Q: Which surface of the target, a phosphopantetheine-binding protein from Eubacteriales, does this antibody Fv cover?

Target: MSETEKRVKDIWSEVFHTSDIALTDNFFEIGGDSIKGMQIITKLNQQLSFIEVTDFFEYQTIADIAAKIDQDYSWRE

Starting design: VH: EVQLVESGPGLVQPSQSLSITCTVSGFDLFIDNVHWVRQSPGKGLEWLGVINGRGKTEYNAAFISRLSITKDNSKSQVFFKMNSLQPNDTAVYYCDRAERGQQRLDYWGQGTLVTVSA VL: DVLMTQSPLSLPVSLGDQASISCRSSQTVLSSKGINYLEWYLQKPGQSPKLLIYKASNRFYGVPDRFSGSGSGTDFTLKISRVEAEDLGVYYCFQTEHDPPTFGGGTKLEIK

Predicted structure:
Amino acid sequence: MSETEKRVKDIWSEVFHTSDIALTDNFFEIGGDSIKGMQIITKLNQQLSFIEVTDFFEYQTIADIAAKIDQDYSWRE
Amino acid sequence: EVQLVESGPGLVQPSQSLSITCTVSGFDLFIDNVHWVRQSPGKGLEWLGVINGRGKTEYNAAFISRLSITKDNSKSQVFFKMNSLQPNDTAVYYCDRAERGQQRLDYWGQGTLVTVSA
Amino acid sequence: DVLMTQSPLSLPVSLGDQASISCRSSQTVLSSKGINYLEWYLQKPGQSPKLLIYKASNRFYGVPDRFSGSGSGTDFTLKISRVEAEDLGVYYCFQTEHDPPTFGGGTKLEIK
Repeated sequence: MSETEKRVKDIWSEVFHTSDIALTDNFFEIGGDSIKGMQIITKLNQQLSFIEVTDFFEYQTIADIAAKIDQDYSWRE
Repeated sequence: EVQLVESGPGLVQPSQSLSITCTVSGFDLFIDNVHWVRQSPGKGLEWLGVINGRGKTEYNAAFISRLSITKDNSKSQVFFKMNSLQPNDTAVYYCDRAERGQQRLDYWGQGTLVTVSA
Repeated sequence: DVLMTQSPLSLPVSLGDQASISCRSSQTVLSSKGINYLEWYLQKPGQSPKLLIYKASNRFYGVPDRFSGSGSGTDFTLKISRVEAEDLGVYYCFQTEHDPPTFGGGTKLEIK
């Protein structure tokens, strides 16, 4: 589990009130809704990396969001 | 409070390698960038390279053949290694923080003097 | 590499004077997004450099408003409206638009 995956999982665990979440669990299948989604996006933007609402609906697992966050970037970005 | 502290060898023999450790606090090394800059009488301030939060490096082309920057996020340490030192590499070496998304060197360490004997 | 040329090399002043320091780049530092990636640093005797101005004209936290930056493209100016003793030292400009980022040679602000 990468450092980014660990940090994303911590945020999901806080919002879902459980640590029993696999990296490949789909957000909507484990009980995610629009309120939890916005809470996760807000925490990600504050603590880790900017994520747009459209990205969140495209990348619906911890693993997919973490891979999006870890896309190669310059120190200027 | 953001802090950076360089720790280096002081004196280096010609043709040997230089290793400097930058110990940081007050910011998240996984997010923010750490740059390396040196200051010498002959060349003034020179930017050497950077490591970003995910470990990607970019180097000044003049140094790329002999410079390596790495880090250990869990220890809050950034490692600077430069090979094949010569007397004109005598300088004060700094590590600097740039907040991710901000293109500026907002906090500097106190610097460490490295002298390469003649 | 982009050459950053500062003038004057030495600027003797009396306390309370206005001071003006010039920085000129060999290539534009205005980005395609309209941002001038030009910074000013002050190095006081025995200290490391400290950030004063970023993006040509923005003061960093804690920097007094007697410091102002201006200019665009290749010509930049740092002004100090009333020099105080704590302002003495060497001023450097720095560009981050081009690789490698490069510093100017410095301008020493000193007492007459």

A: It covers a helical patch around target E3, T4, R7, L48 and D70, plus the C-terminal tail, including Y73, W75 and R76. Numbering runs sequentially along each chain. All structures and outcomes here are computed, not measured.

Q: Heavy-chain K56 in CDR-H2 forms a salt bridge with target D72. Does K56Y hold the target more firmly than the starting design?

A: No, about as firmly, by prediction. The tyrosine finds no lasting contact, and hydrogen bonds to the tail rearrange, so the bridge seems dispensable.

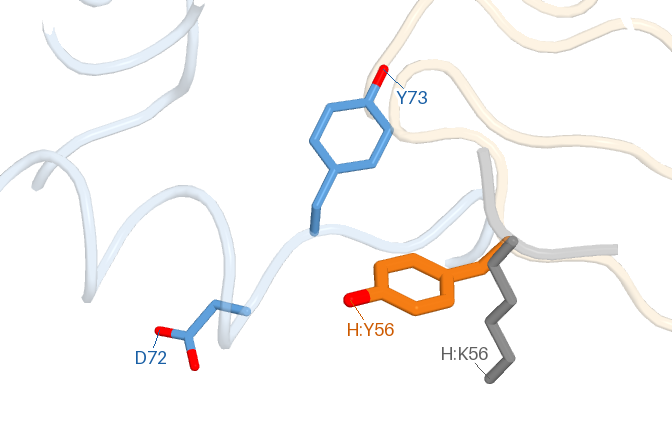
Heavy-chain K56Y near target D72 and Y73, with the old side chain gray, the new one orange and target residues blue. These views use one predicted model apiece and draw its polar contacts as dashes; the discussion ignores those that don't recur across predictions.

Q: Heavy-chain F30 in CDR-H1 rests against target E3, T4, R7 and L48. What affinity change is expected from F30Q?

A: None to speak of is predicted. The variant's pose is uncertain, so how glutamine substitutes for the ring is unclear.

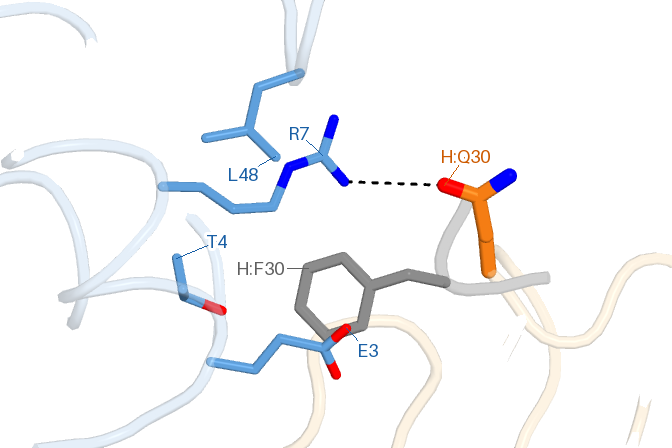
Heavy-chain F30Q beside target E3, T4, R7 and L48.

Q: The backbone of heavy-chain G53 in CDR-H2 hydrogen-bonds to target Y73. What does G53Y do?

A: It leaves predicted binding about unchanged. A backbone bond need not depend on the side chain, but the pose is too doubtful to show whether this one survives.

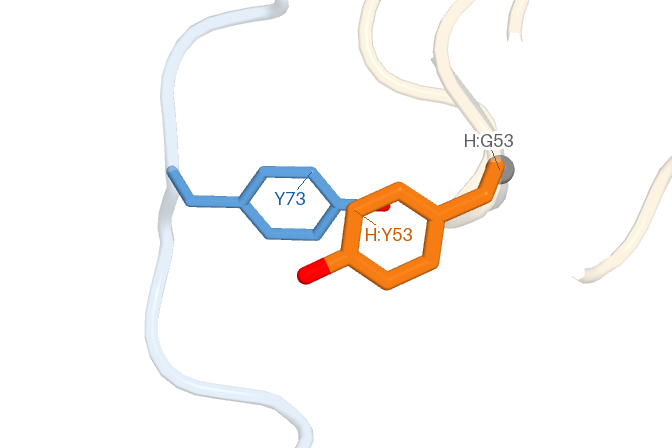
Heavy-chain G53Y near target Y73, overlaid on the earlier pose.

Q: Light-chain D99 in CDR-L3 makes a salt bridge with target R76. Should D99E improve the binder?

A: No, expect no meaningful change. The geometry is unresolved, though keeping the negative charge plausibly suffices.

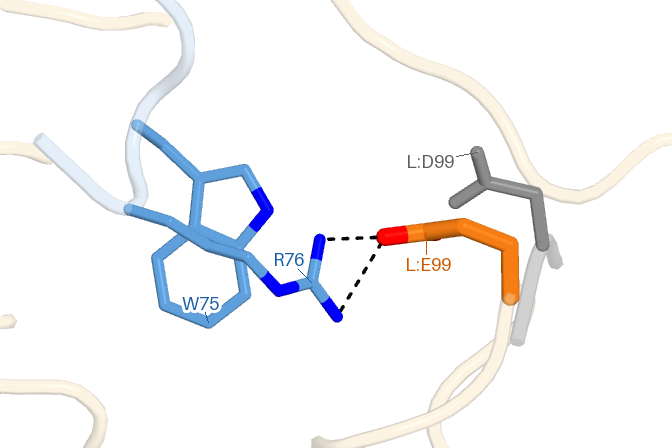
Light-chain D99E beside target W75 and R76.

Q: Heavy-chain Q103 in CDR-H3 lies against target W75 and R76. Is binding impaired by Q103L?

A: Yes, it is predicted to weaken. No reliable pose emerges, but leucine lacks the amide that may suit the charged end of the tail.

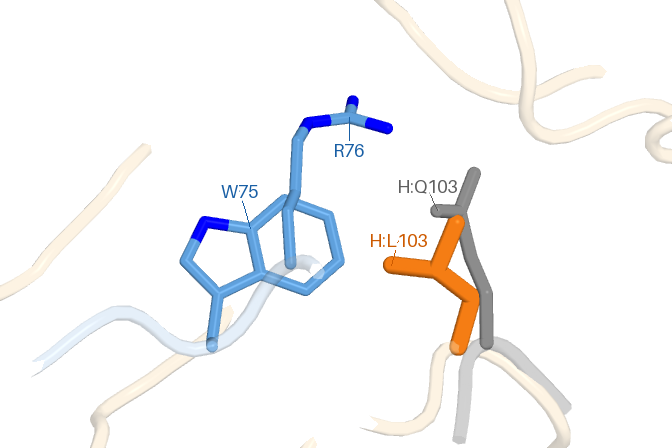
Heavy-chain Q103L beside target W75 and R76.

Q: Back at light-chain D99, the partner of target R76, does D99H give a firmer hold?

A: No, a looser one is predicted, with uncertain placement. Since glutamate is tolerated and mostly neutral histidine is not, charge probably matters here.

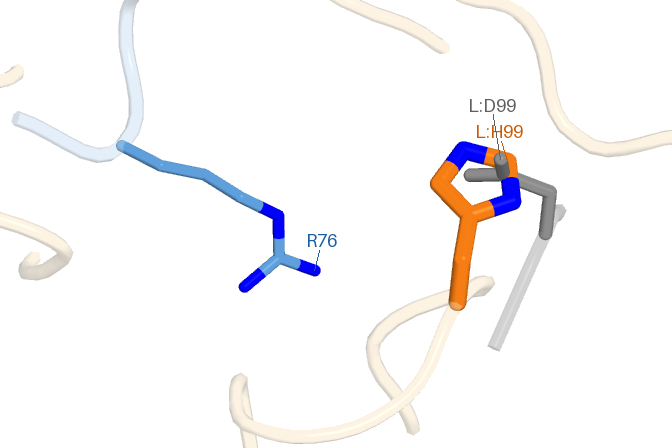
Light-chain D99H beside target R76.

Q: Heavy-chain R100 in CDR-H3 leans on target Y73. What is expected of R100Y?

A: A large increase in predicted affinity, making this variant the current lead. The tyrosine nestles against target S49, F50 and Y73 and hydrogen-bonds to S49. Its ring likely suits these aromatic neighbors better than a flexible, charged arginine. Elsewhere, hydrogen bonds reshuffle, with heavy-chain Q103 gaining one to target E77, and heavy-chain F30 eases away from target L48.

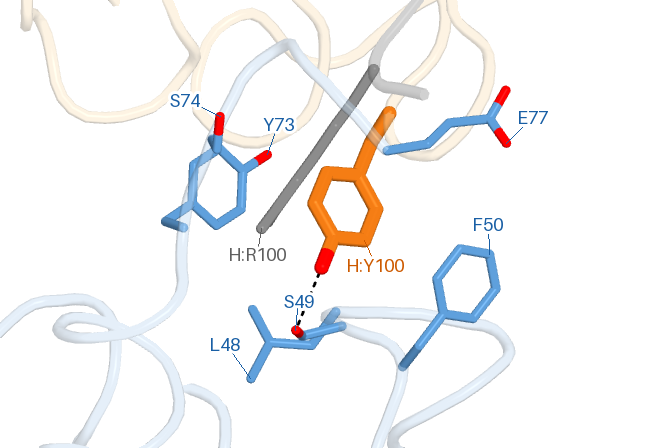
Heavy-chain R100Y among target L48, S49, F50, Y73, S74 and E77.

Q: With that heavy-chain Y100 touching target S49, F50 and Y73, what does Y100M do?

A: It greatly impairs predicted binding. The pose is unreliable, but methionine has neither ring nor hydroxyl, suggesting that hydrophobicity alone is insufficient.

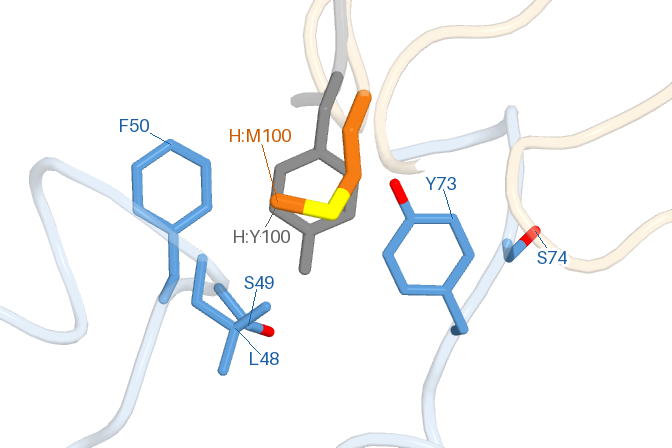
Heavy-chain Y100M overlaid on the earlier pose, among target L48, S49, F50, Y73 and S74.

Q: Heavy-chain D28 in CDR-H1 pairs with target R7 in a salt bridge. Would D28R be an improvement?

A: No, expect a steep decline. The arrangement cannot be pinned down, but facing arginine with arginine would turn attraction into repulsion.

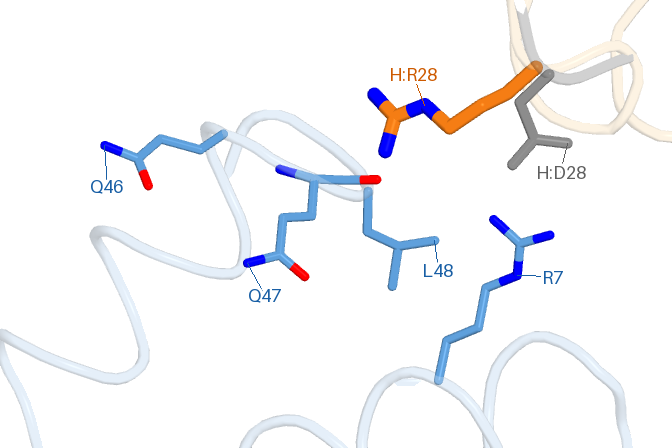
Heavy-chain D28R overlaid on the earlier pose, near target R7, Q46, Q47 and L48.

Q: Light-chain I35 in CDR-L1 only grazes target E77. Does I35K hurt binding?

A: Not at all; predicted binding is enhanced, and this becomes the current lead. The lysine makes no persistent target contact, so contacts do not explain the gain. Positive charge near the acidic C-terminus might help from a distance.

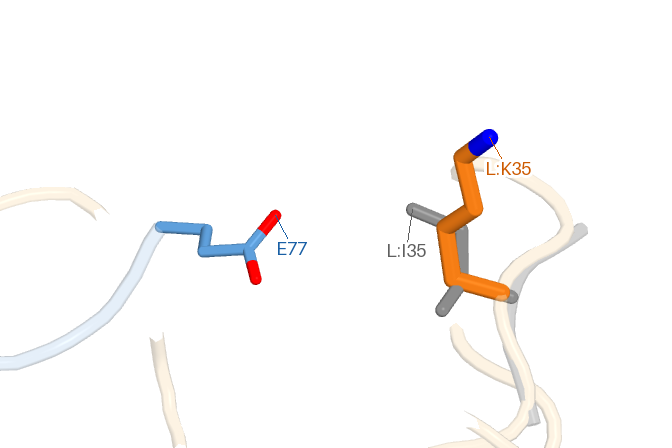
Light-chain I35K near target E77.

Q: Heavy-chain G101 in CDR-H3 just brushes target F50 and E77. Does G101L bind more firmly than the current lead?

A: No, far less firmly in the prediction. Leucine only skims target E77, while heavy-chain N52 gains contact with target Y73. That does not account for the drop; perhaps the loop needs glycine's flexibility.

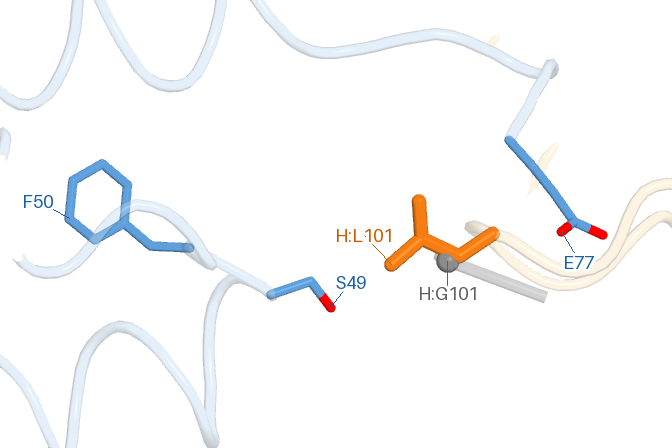
Heavy-chain G101L near target S49, F50 and E77.

Q: Heavy-chain N52 in CDR-H2 now lightly touches target Y73, S74 and W75. How should N52Y change affinity?

A: A large decrease is predicted. The tyrosine meets target D72 and S74, but the pose shifts. Despite new polar bonds to the tail, heavy-chain D28 loses target R7, and heavy-chain F30 loses target E3 and T4. The bulky ring probably levers the binder off that helix.

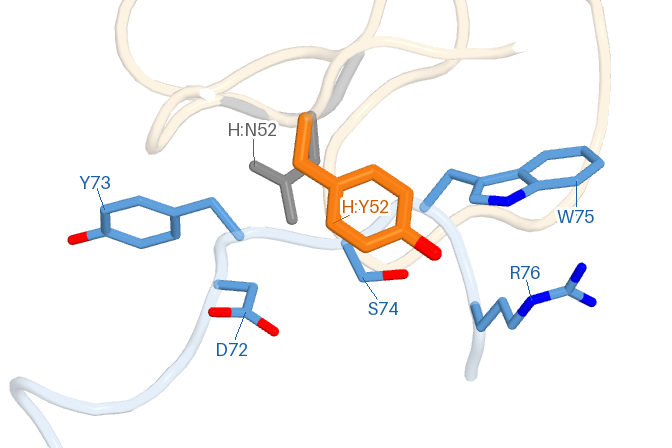
Heavy-chain N52Y near target D72, Y73, S74, W75 and R76, with the old binder overlaid on the new pose.

Q: Light-chain P101 in CDR-L3 makes glancing contact with target W75. What does P101T do?

A: It sharply weakens predicted binding and leaves the pose in doubt. Proline's rigidity may shape the loop beside the tryptophan.

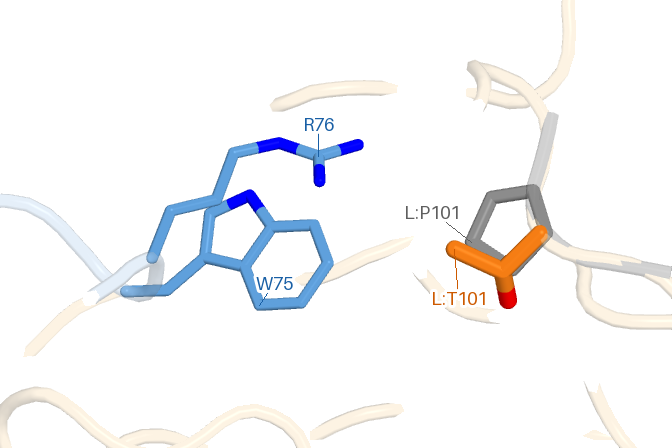
Light-chain P101T overlaid on the earlier pose, near target W75 and R76.

Q: Heavy-chain F30 still sits against target E3, T4 and R7, with L48 close by. Should F30L help?

A: No, expect a large decline, with no dependable pose to explain it. Glutamine was tolerated in the starting design, so a strict need for a ring does not follow. Leucine's branched shape or the changed background could be responsible.

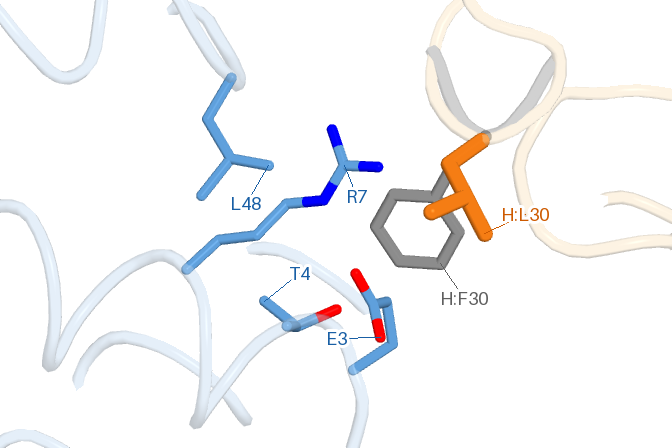
Heavy-chain F30L overlaid on the earlier pose, beside target E3, T4, R7 and L48.

Q: Heavy-chain Q103 now contacts target W75, R76 and E77, hydrogen-bonding with E77. Is binding impaired by Q103Y?

A: Yes, severely, by prediction. The tyrosine keeps only target R76, and target W75 trades heavy-chain N33 and H35 for heavy-chain N52 and E58. With leucine also unfavorable, glutamine's slim shape and amide appear to suit this spot.

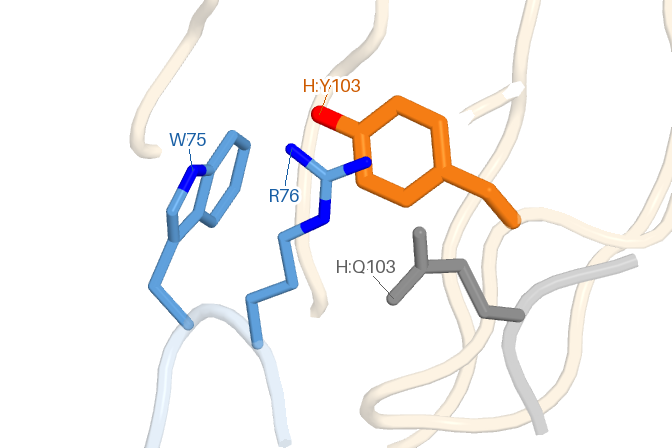
Heavy-chain Q103Y beside target W75 and R76, with the old binder overlaid on the new pose.

Q: Heavy-chain A98 in CDR-H3 has no consistent target contact. Does A98I tighten the hold?

A: Yes, predicted binding is much firmer, and this becomes the current lead. Isoleucine reaches target W75, probably filling space that alanine leaves beside the ring. Heavy-chain N33, N52 and G53 also gain contacts with target Y73, while heavy-chain R54 loses a hydrogen bond to target T4.

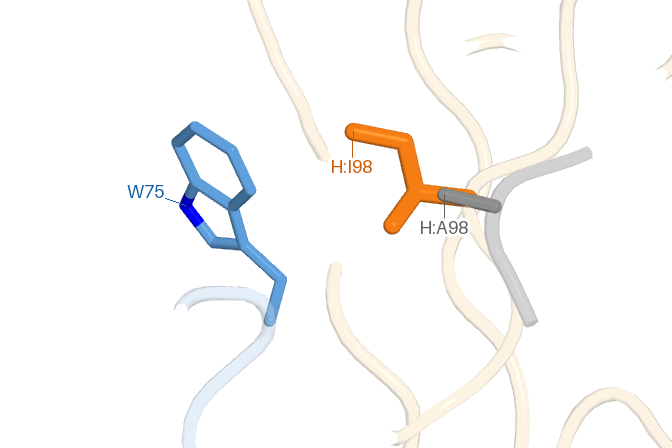
Heavy-chain A98I beside target W75.

Q: Which design is best overall?

A: The one combining heavy-chain R100Y and A98I with light-chain I35K. It is predicted to bind far better than the starting design, with a confidently modelled interface.

Final design: VH: EVQLVESGPGLVQPSQSLSITCTVSGFDLFIDNVHWVRQSPGKGLEWLGVINGRGKTEYNAAFISRLSITKDNSKSQVFFKMNSLQPNDTAVYYCDRIEYGQQRLDYWGQGTLVTVSA VL: DVLMTQSPLSLPVSLGDQASISCRSSQTVLSSKGKNYLEWYLQKPGQSPKLLIYKASNRFYGVPDRFSGSGSGTDFTLKISRVEAEDLGVYYCFQTEHDPPTFGGGTKLEIK

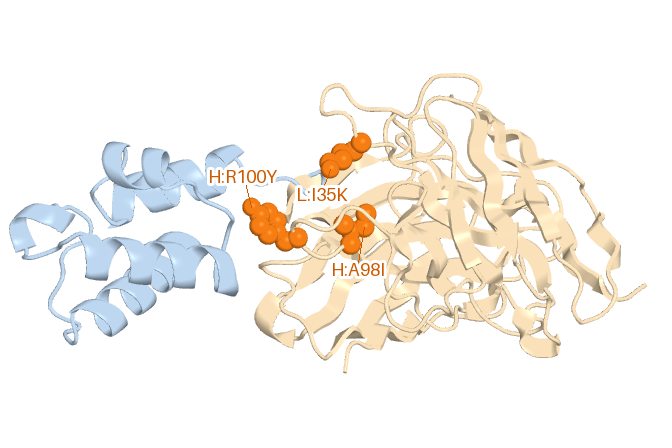
The final complex, with the target pale blue, the binder pale orange and side chains that differ from the start as orange spheres.

Q: What does this target want from a binder?

A: The predictions favor a snug fit around its aromatic residues. That means tyrosine at heavy-chain 100 against target S49, F50 and Y73, and isoleucine at heavy-chain 98, joining heavy-chain N33, H35 and V50 around target W75.

They also favor complementary charges: acids at heavy-chain 28 and light-chain 99 for target R7 and R76, and lysine at light-chain 35. In the final model, heavy-chain R54 pairs with target D70, while heavy-chain Q103 and light-chain Y37 and K55 hold target E77.

They argue against removing or reversing those acidic charges, adding bulk at heavy-chain N52 or G101, replacing heavy-chain Q103 with leucine or tyrosine, putting leucine at heavy-chain 30, or giving up light-chain P101.